User: The target is an alpha/beta hydrolase from an unclassified Cryobacterium.

Target sequence: MVPVRRLHLSRSTAALAVEWMRDPGNAEKYGIDPNRIGAFGGSAGGNLVALLGTSGTGALTTGSRVAAVAELSGPVDLRASGLVNAGDGLTRITCEYLGCDNINRCAQSIDASASSRLDRSDPPVFIGTSSDEFIPVSQSRDFAAQLDRAGIRAELVVVPGFLHSIGILDEGMRARVAAFLHAELGR

Starting nanobody, numbered sequentially along the chain: DVQLVESGGGLVNPGGSLRLSCAASGRTSSIQNMGWFRQAPGKEREFVVAILRDGSSYDAVSLEGRFTISRDNAKNTVYLQINSLRPEDTAVYYCASSKYEIISRYLRPAYMDYWGQGTLVTVSS

The predicted pose of the binder on its target:
């Protein structure tokens, strides 16, 4: 199948899930509050939920939009310039994810980067990461700074060490993510 | 573990200034953030200002720069300078610390690991 569609299928599925939850019939049947939908993901799932959150410009309660995003160890800038601190392994995985042979000639990376699609309508973001893990900490630090410059509520927690994604989701991190989602979805 | 002791609270006139101190002891090498929260009567505890180990600081968006944090690394102590005091600044001020580097202008009490006992600041009306 065409490599370009791998990214579009993943994003389309997430957008359809949000739209399905927001459908009045489904929301009533399953007790969903269509105005309080958030997203939480790690690693590649962190990339996906960040893309979901930075897609669109309408009210956060409409269409496929979400009202808050939490992500752990998600790479959010998959462009060659965003991967300058990345090892060859992450660059290779990114190329496979995007369907590119060479990250320096990969137009798909622009649309796959939450950092390139950010706008002032986007929801609050919680970012958790480790200081020395496989995903360079600069991915998270730069994104948090970008969100702040755009006037978007951003919260960054950096855990000392090398654990990745759900590896940092201990009791303390669960409490932080839960407090964030509770506060931001209850606005 | 980490123990935090606040001092410097008291009664002040409106427009005055006050300097609070928070001395840390115990496993202080594990501290990444230190900061101040406050709780007015009948209100929830709210973030005021925090400082990272590297000396960079973040304040709550709503406080308009009237609150300045500084640190003395040799004494493991942070200071809160409060200027142009107003009656609405009346609260118990709490020192808190975290083992994690946390960067948020919307810092939540749930993110902090250790708390002091608090020091009362009263601004007369």
């Amino acid at each position: 199948m065409v490599p370009v569609r791998r990214l579009h299928l993943s994003r389309s599925t997430a957008a359809l899930a949000v739209e399905w939850m927001r459908d009045p019939g489904n929301a009533e049947k399953y007790g969903i509050d269509p105005n309080r939908i958030g997203a939480f993901g790690g690693s590649a799932g962190g990339n996906l939920v960040a893309l979901l959150g930075t897609s669109g410009t309408g009210a956060l309660t409409t269409g496929s939009r979400v009202a808050a995003v939490a992500e752990l160890s998600g790479p959010v800038d998959l462009r060659a310039s965003g991967l300058v601190n990345a090892g060859d392994g992450l660059t290779r995985i990114t190329c496979e994810y995007l369907g590119c042979d060479n990250i320096n000639r990969c137009a798909q990376s622009i649309d796959a980067s939450a950092s390139s699609r950010l706008d002032r309508s986007d929801p609050p973001v919680f970012i958790g990461t480790s200081s020395d893990e496989f995903i360079p900490v600069s991915q998270s630090r730069d994104f948090a700074a970008q969100l702040d410059r755009a006037g978007i509520r951003a919260e960054l927690v950096v855990v000392p060490g090398f654990l990745h994604s759900i590896g940092i989701l201990d009791e303390g991190m669960r409490a932080r993510v839960a407090a964030f989602l509770h506060a931001e979805l209850g606005r | 573990d980490v123990q935090l002791v606040e001092s410097g609270g008291g009664l002040v006139n409106p427009g005055g200034s006050l300097r609070l101190s928070c001395a840390a002891s115990g496993r202080t090498s594990s501290i990444q953030n230190m900061g101040w929260f406050r709780q007015a009567p009948g209100k929830e505890r709210e973030f005021v200002v925090a400082i990272l180990r590297d000396g960079s600081s973040y304040d709550a968006v709503s406080l308009e720069g009237r609150f300045t944090i500084s640190r003395d690394n040799a004494k493991n102590t942070v200071y809160l300078q409060i200027n142009s005091l107003r009656p609405e600044d009346t609260a118990v001020y709490y020192c808190a610390s975290s083992k994690y580097e946390i960067i948020s202008r919307y810092l939540r009490p749930a993110y902090m690991d250790y708390w002091g006992q608090g020091t009362l600041v009263t601004v007369s009306s």

Reply: Every structure and binding outcome here is a model's prediction, not a measurement.

User: The first step is Q32→E with N33→E in the binder's CDR1, where neither residue has a lasting hold on the target. Is predicted binding tighter or looser?

Reply: Neither, really. The glutamates don't engage the target either, which probably explains it. The starting nanobody remains the parent sequence, on which the next step builds.

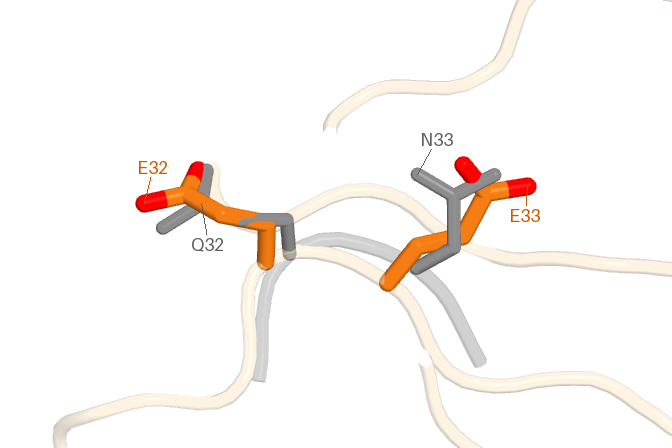
Q32→E and N33→E, with old side chains gray, new ones orange, and no target residue near enough to appear in blue. Each close-up shows one of several predicted models, with close polar atoms joined by dashes; the discussion ignores those that don't recur across predictions.

User: In CDR3, S98 is free of the target, while Y111 hydrogen-bonds to target E155 and rests against it and R176. Would S98→D with Y111→E be worth keeping?

Reply: Yes, predicted binding improves, and both enter the parent sequence. D98 forms a salt bridge with target R176, and E111 makes a backbone hydrogen bond to that arginine, though it sits near the negative E155. Binder R105 gains a salt bridge to target D148, while binder Y100, R108 and D113 lose polar links to target D170, E184 and R176, respectively. Acidic groups around R176 plausibly help, but neither change can be credited alone.

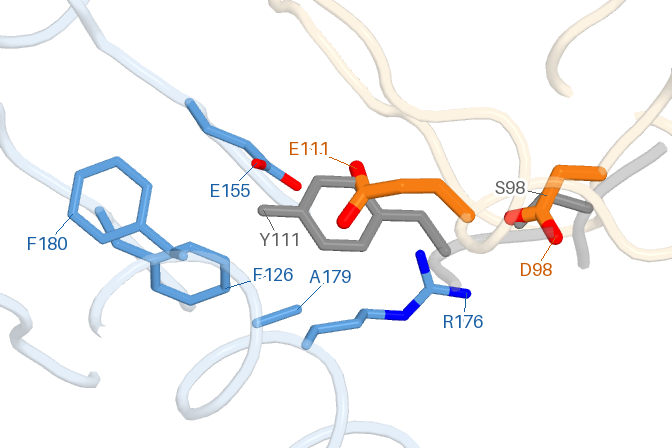
S98→D and Y111→E, with target E155, R176, A179 and F180.

User: I only have budget for variants expected to bind better. Does N33→L with D54→S in CDR2 qualify? Neither old residue engages the target.

Reply: It qualifies; predicted binding goes up, and both are carried forward. Neither new residue settles against the target, so the contacts don't explain the gain.

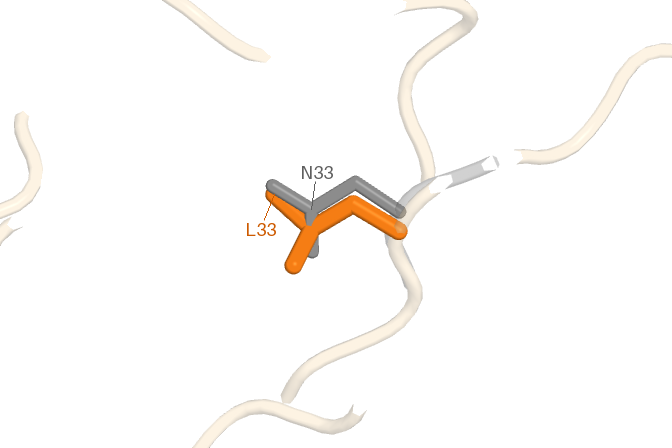
N33→L, with no target residue close enough to draw.

User: Binder Y100 lies against target V157, V159 and P160. Binder E101 forms a salt bridge with target R141 and touches V158, hydrogen-bonding backbone to backbone. Will the modelled target be bound less tightly after Y100→H with E101→D?

Reply: Yes, far less tightly in the prediction, so the pair is dropped. H100 loses target P160 but hydrogen-bonds to R176, and D101 keeps the glutamate's partners. Binder I102 and S104 even add contacts with target E155 and A154. The shorter acid may strain the pairing, but the contacts offer no clear cause.

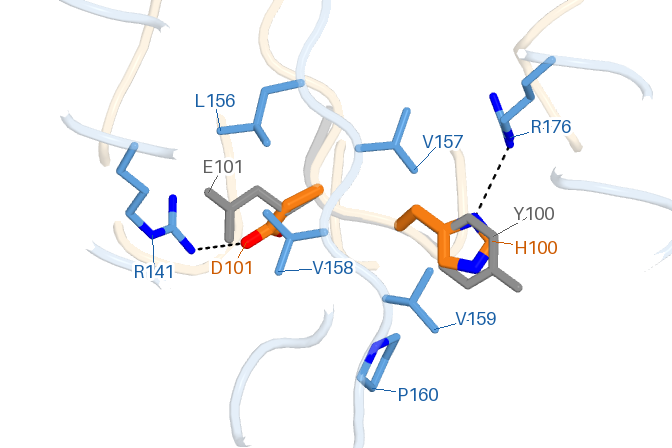
Y100→H and E101→D, with target R141, V157 through P160, and R176.

User: Tighter or looser after E101→I alone, replacing that partner of target R141 and V158?

Reply: Much looser, by prediction, so E101 stays. Isoleucine preserves the backbone bond and contact with target V158 but cannot pair with R141. That salt bridge therefore looks important.

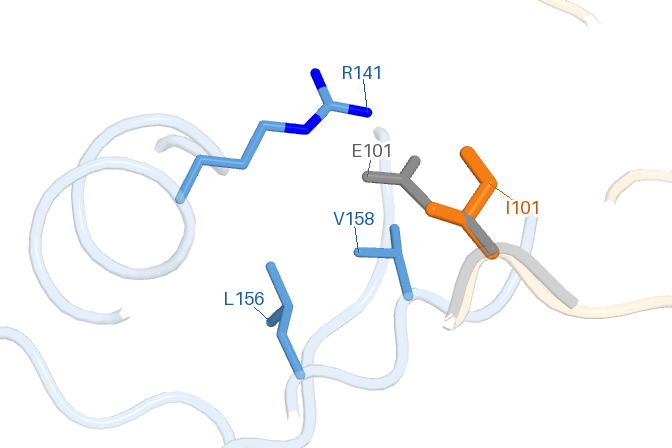
E101→I, with target R141, L156 and V158.

User: Binder S104 touches target E155. Binder E111 sits near the same acid and now has a salt bridge to target R176. Would S104→K with E111→Q be worth adopting?

Reply: No, predicted binding declines sharply. K104 forms a salt bridge with target E155 and Q111 hydrogen-bonds to it, but the bridge from 111 to R176 disappears. Binder R108 also loses E155, and I102 leaves target V157. The new pairings seem to cost more than they supply.

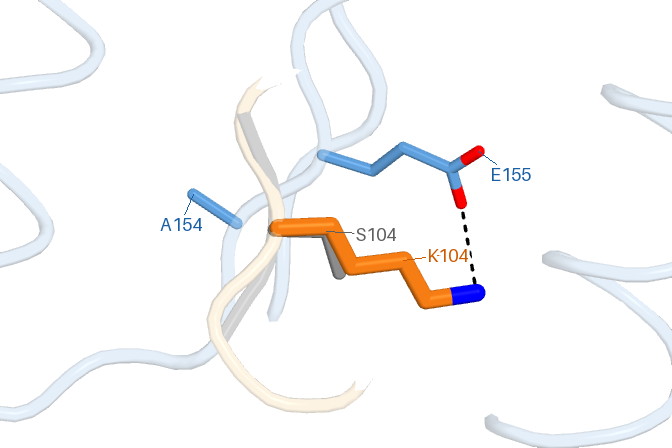
S104→K, with target A154 and E155.

User: Does Y100→L with R108→H earn a place in my budget? The tyrosine covers target V157, V159 and P160, and the arginine pairs with target E155.

Reply: It doesn't; predicted binding is flat. L100 holds both valines but not the proline, and H108 has no lasting partner. Apparently the lost contacts are dispensable, unless the changes offset each other.

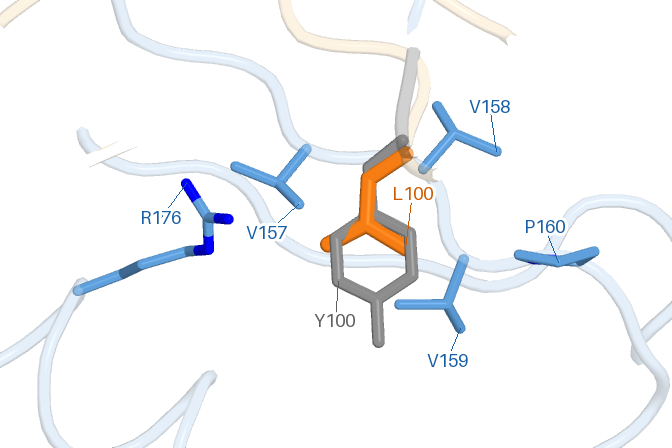
Y100→L, with target V157 through P160 and R176.

User: Is the target expected to be held less tightly after S57→T with E111→Y? Binder S57, in CDR2, is off the interface, and E111 pairs with target R176 close to E155.

Reply: Yes, less tightly in the model, and the parent sequence stands. T57 stays unengaged. Y111 lies against target E155 and R176 and hydrogen-bonds to both, which may not repay the lost salt bridge.

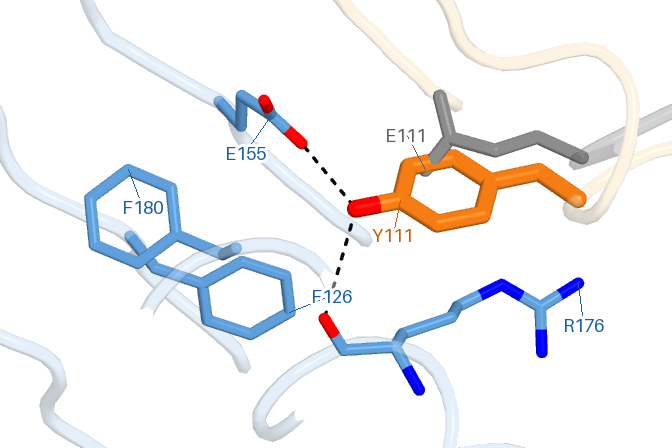
E111→Y, with target F126, E155, R176 and F180.

User: Suppose E111→Y comes instead with K99→P, at a CDR3 residue with no regular target partner. Tighter or looser?

Reply: Predicted binding is looser, so neither is kept. P99 just grazes target P160, Y111 again contacts E155 and R176, and binder R108 regains target E184. Both steps restoring tyrosine lose ground, suggesting glutamate suits this parent sequence better, though neither isolates it.

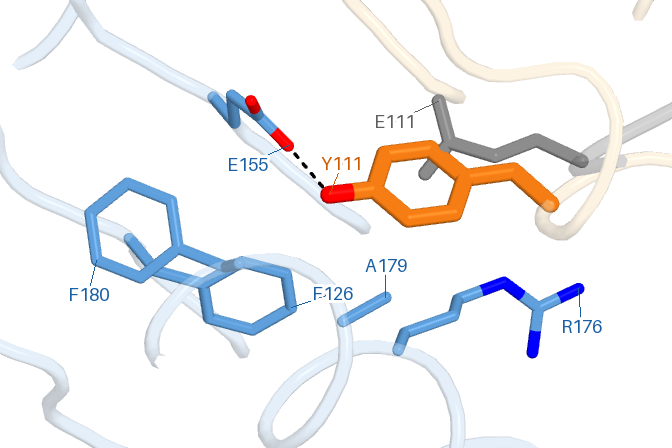
E111→Y, with target E155, R176, A179 and F180.

User: Binder I103 rests on target L156, and their backbones share a hydrogen bond. Would I103→V be worth keeping?

Reply: Yes, computed binding improves, and V103 joins the parent sequence. It makes the same contacts, so they don't reveal why. Perhaps the smaller branched side chain fits more easily beside the target's strand.

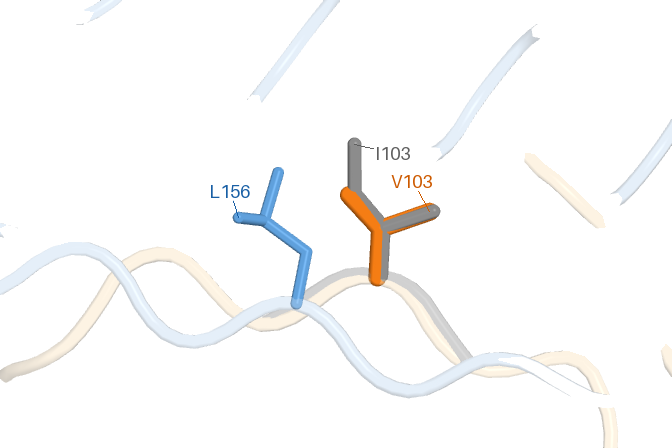
I103→V, with target L156.

User: Does Y100→N qualify for my budget? It removes the ring lying over target V157, V159 and P160.

Reply: It doesn't; modelled binding is about level, so Y100 stays. N100 touches only the valines. Binder R108 meets target A179 but nears the positive R153, E111 leans on target R176, and R105 loses target D148. An aromatic ring seems unnecessary at 100.

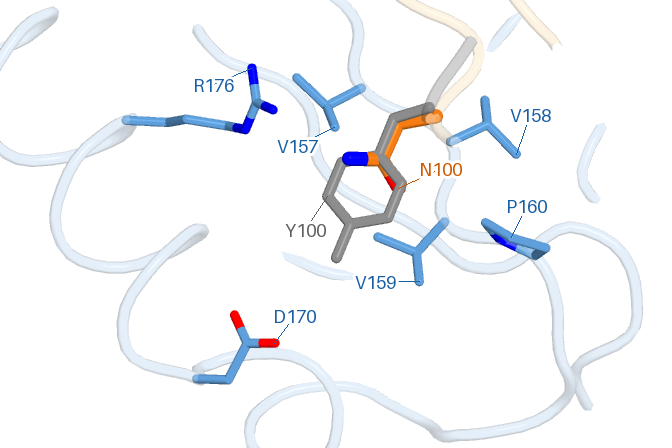
Y100→N, with target V157 through P160, D170 and R176.

User: Will predicted binding weaken after Y100→F with V103→Y? Y100 covers that same patch, and V103 has side-chain and backbone contact with target L156.

Reply: Yes, it is predicted to weaken, and both are set aside. F100 retains the tyrosine's contacts. Y103 keeps the backbone bond but trades side-chain contact with L156 for target D148, hydrogen-bonding to it. Binder R105 loses D148 and I102 loses target V157. Bulk at 103 is the likelier cause, though it isn't tested alone.

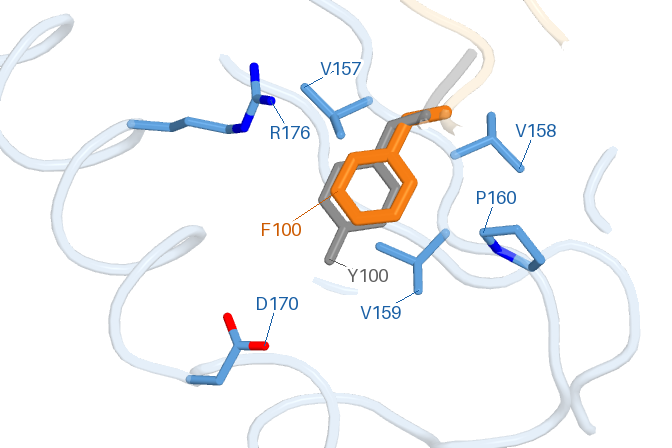
Y100→F, with target V157 through P160, D170 and R176.

User: Tighter or looser after S104→Q, where the serine sits against target E155?

Reply: Far looser in the prediction, so serine stays. Q104 still touches E155 and binder Y100 reaches target R176, but I102 comes off target V157. That also happens in the lysine variant, so a long side chain here may disturb the neighbouring stretch of CDR3.

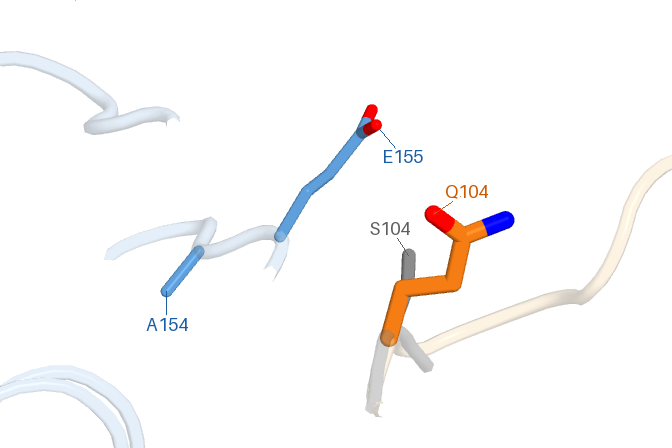
S104→Q, with target A154 and E155.

User: Would Y100→I with S104→T be worth adopting? The old residues touch the target's V157, V159 and P160 patch and its E155, respectively.

Reply: No, expected binding declines. I100 reaches only target V159, while T104 keeps E155 and adds a hydrogen bond to the backbone of target A154. Binder I102 loses V157, and E111 loses its backbone bond to target R176. Poorer coverage of the valines may be responsible.

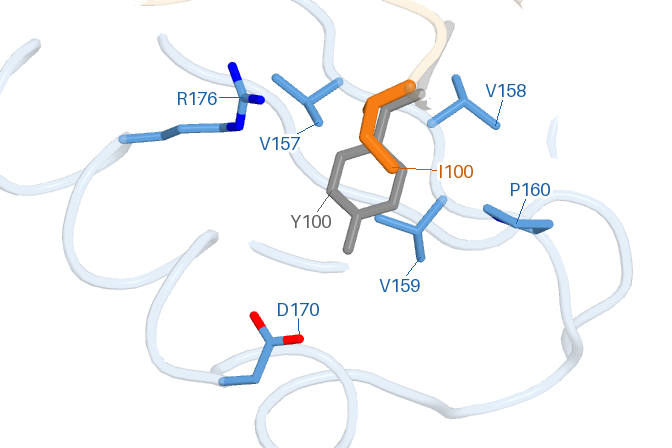
Y100→I, with target V157 through P160, D170 and R176.

User: Does S104→T alone, at that contact with target E155, merit my budget?

Reply: It doesn't; predicted binding barely moves, and the parent sequence is unchanged. T104 again touches E155 and bonds to A154, and this time binder I102 keeps target V157. Threonine appears tolerated, which points to Y100→I, alone or in combination, as the trouble in the previous step.

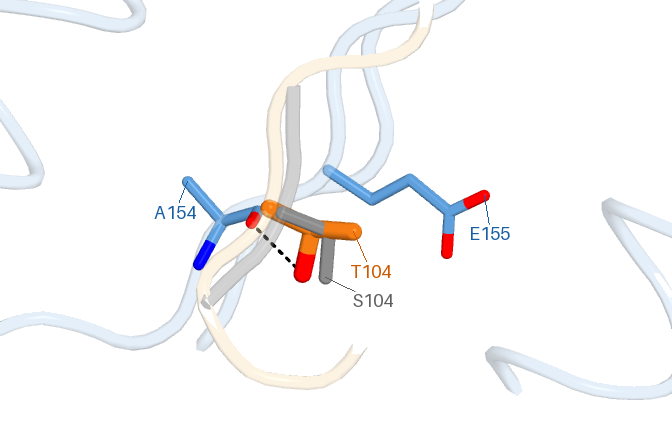
S104→T, with target A154 and E155.

User: Which design comes out best, and what does this target want from a binder?

Reply: The best carries N33→L, D54→S, S98→D, I103→V and Y111→E. It is predicted to bind far better than the start, with a confidently modelled interface.

Its sequence: DVQLVESGGGLVNPGGSLRLSCAASGRTSSIQLMGWFRQAPGKEREFVVAILRSGSSYDAVSLEGRFTISRDNAKNTVYLQINSLRPEDTAVYYCASDKYEIVSRYLRPAEMDYWGQGTLVTVSS

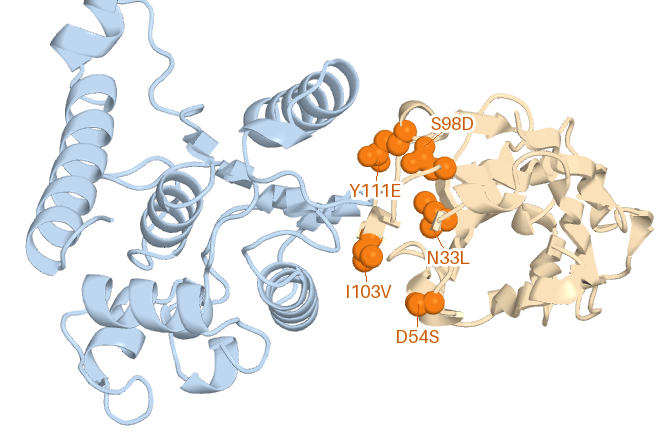
The final complex, with the target pale blue, the binder pale orange, and side chains that differ from the start as orange spheres.

The predictions favor a CDR3 that runs along a target strand, with binder positions 101 and 103 bonding to the backbones of V158 and L156. Around that pairing they favor complementary charges: E101 for target R141, D98 and E111 for target R176, and R105 for target D148. Binder Y106 rests on target R153, while the bridge from R108 to target E155 looks less essential.

They also favor a compact fit, with valine at 103, serine or threonine at 104, and I102 against target V157. Position 100 accepts tyrosine, leucine or asparagine, each touching both target V157 and V159. The changes to avoid are removing the charge at 101 and putting a long side chain at 104, and probably also shortening E101, adding bulk at 103, placing isoleucine at 100 or giving up the acid at 111.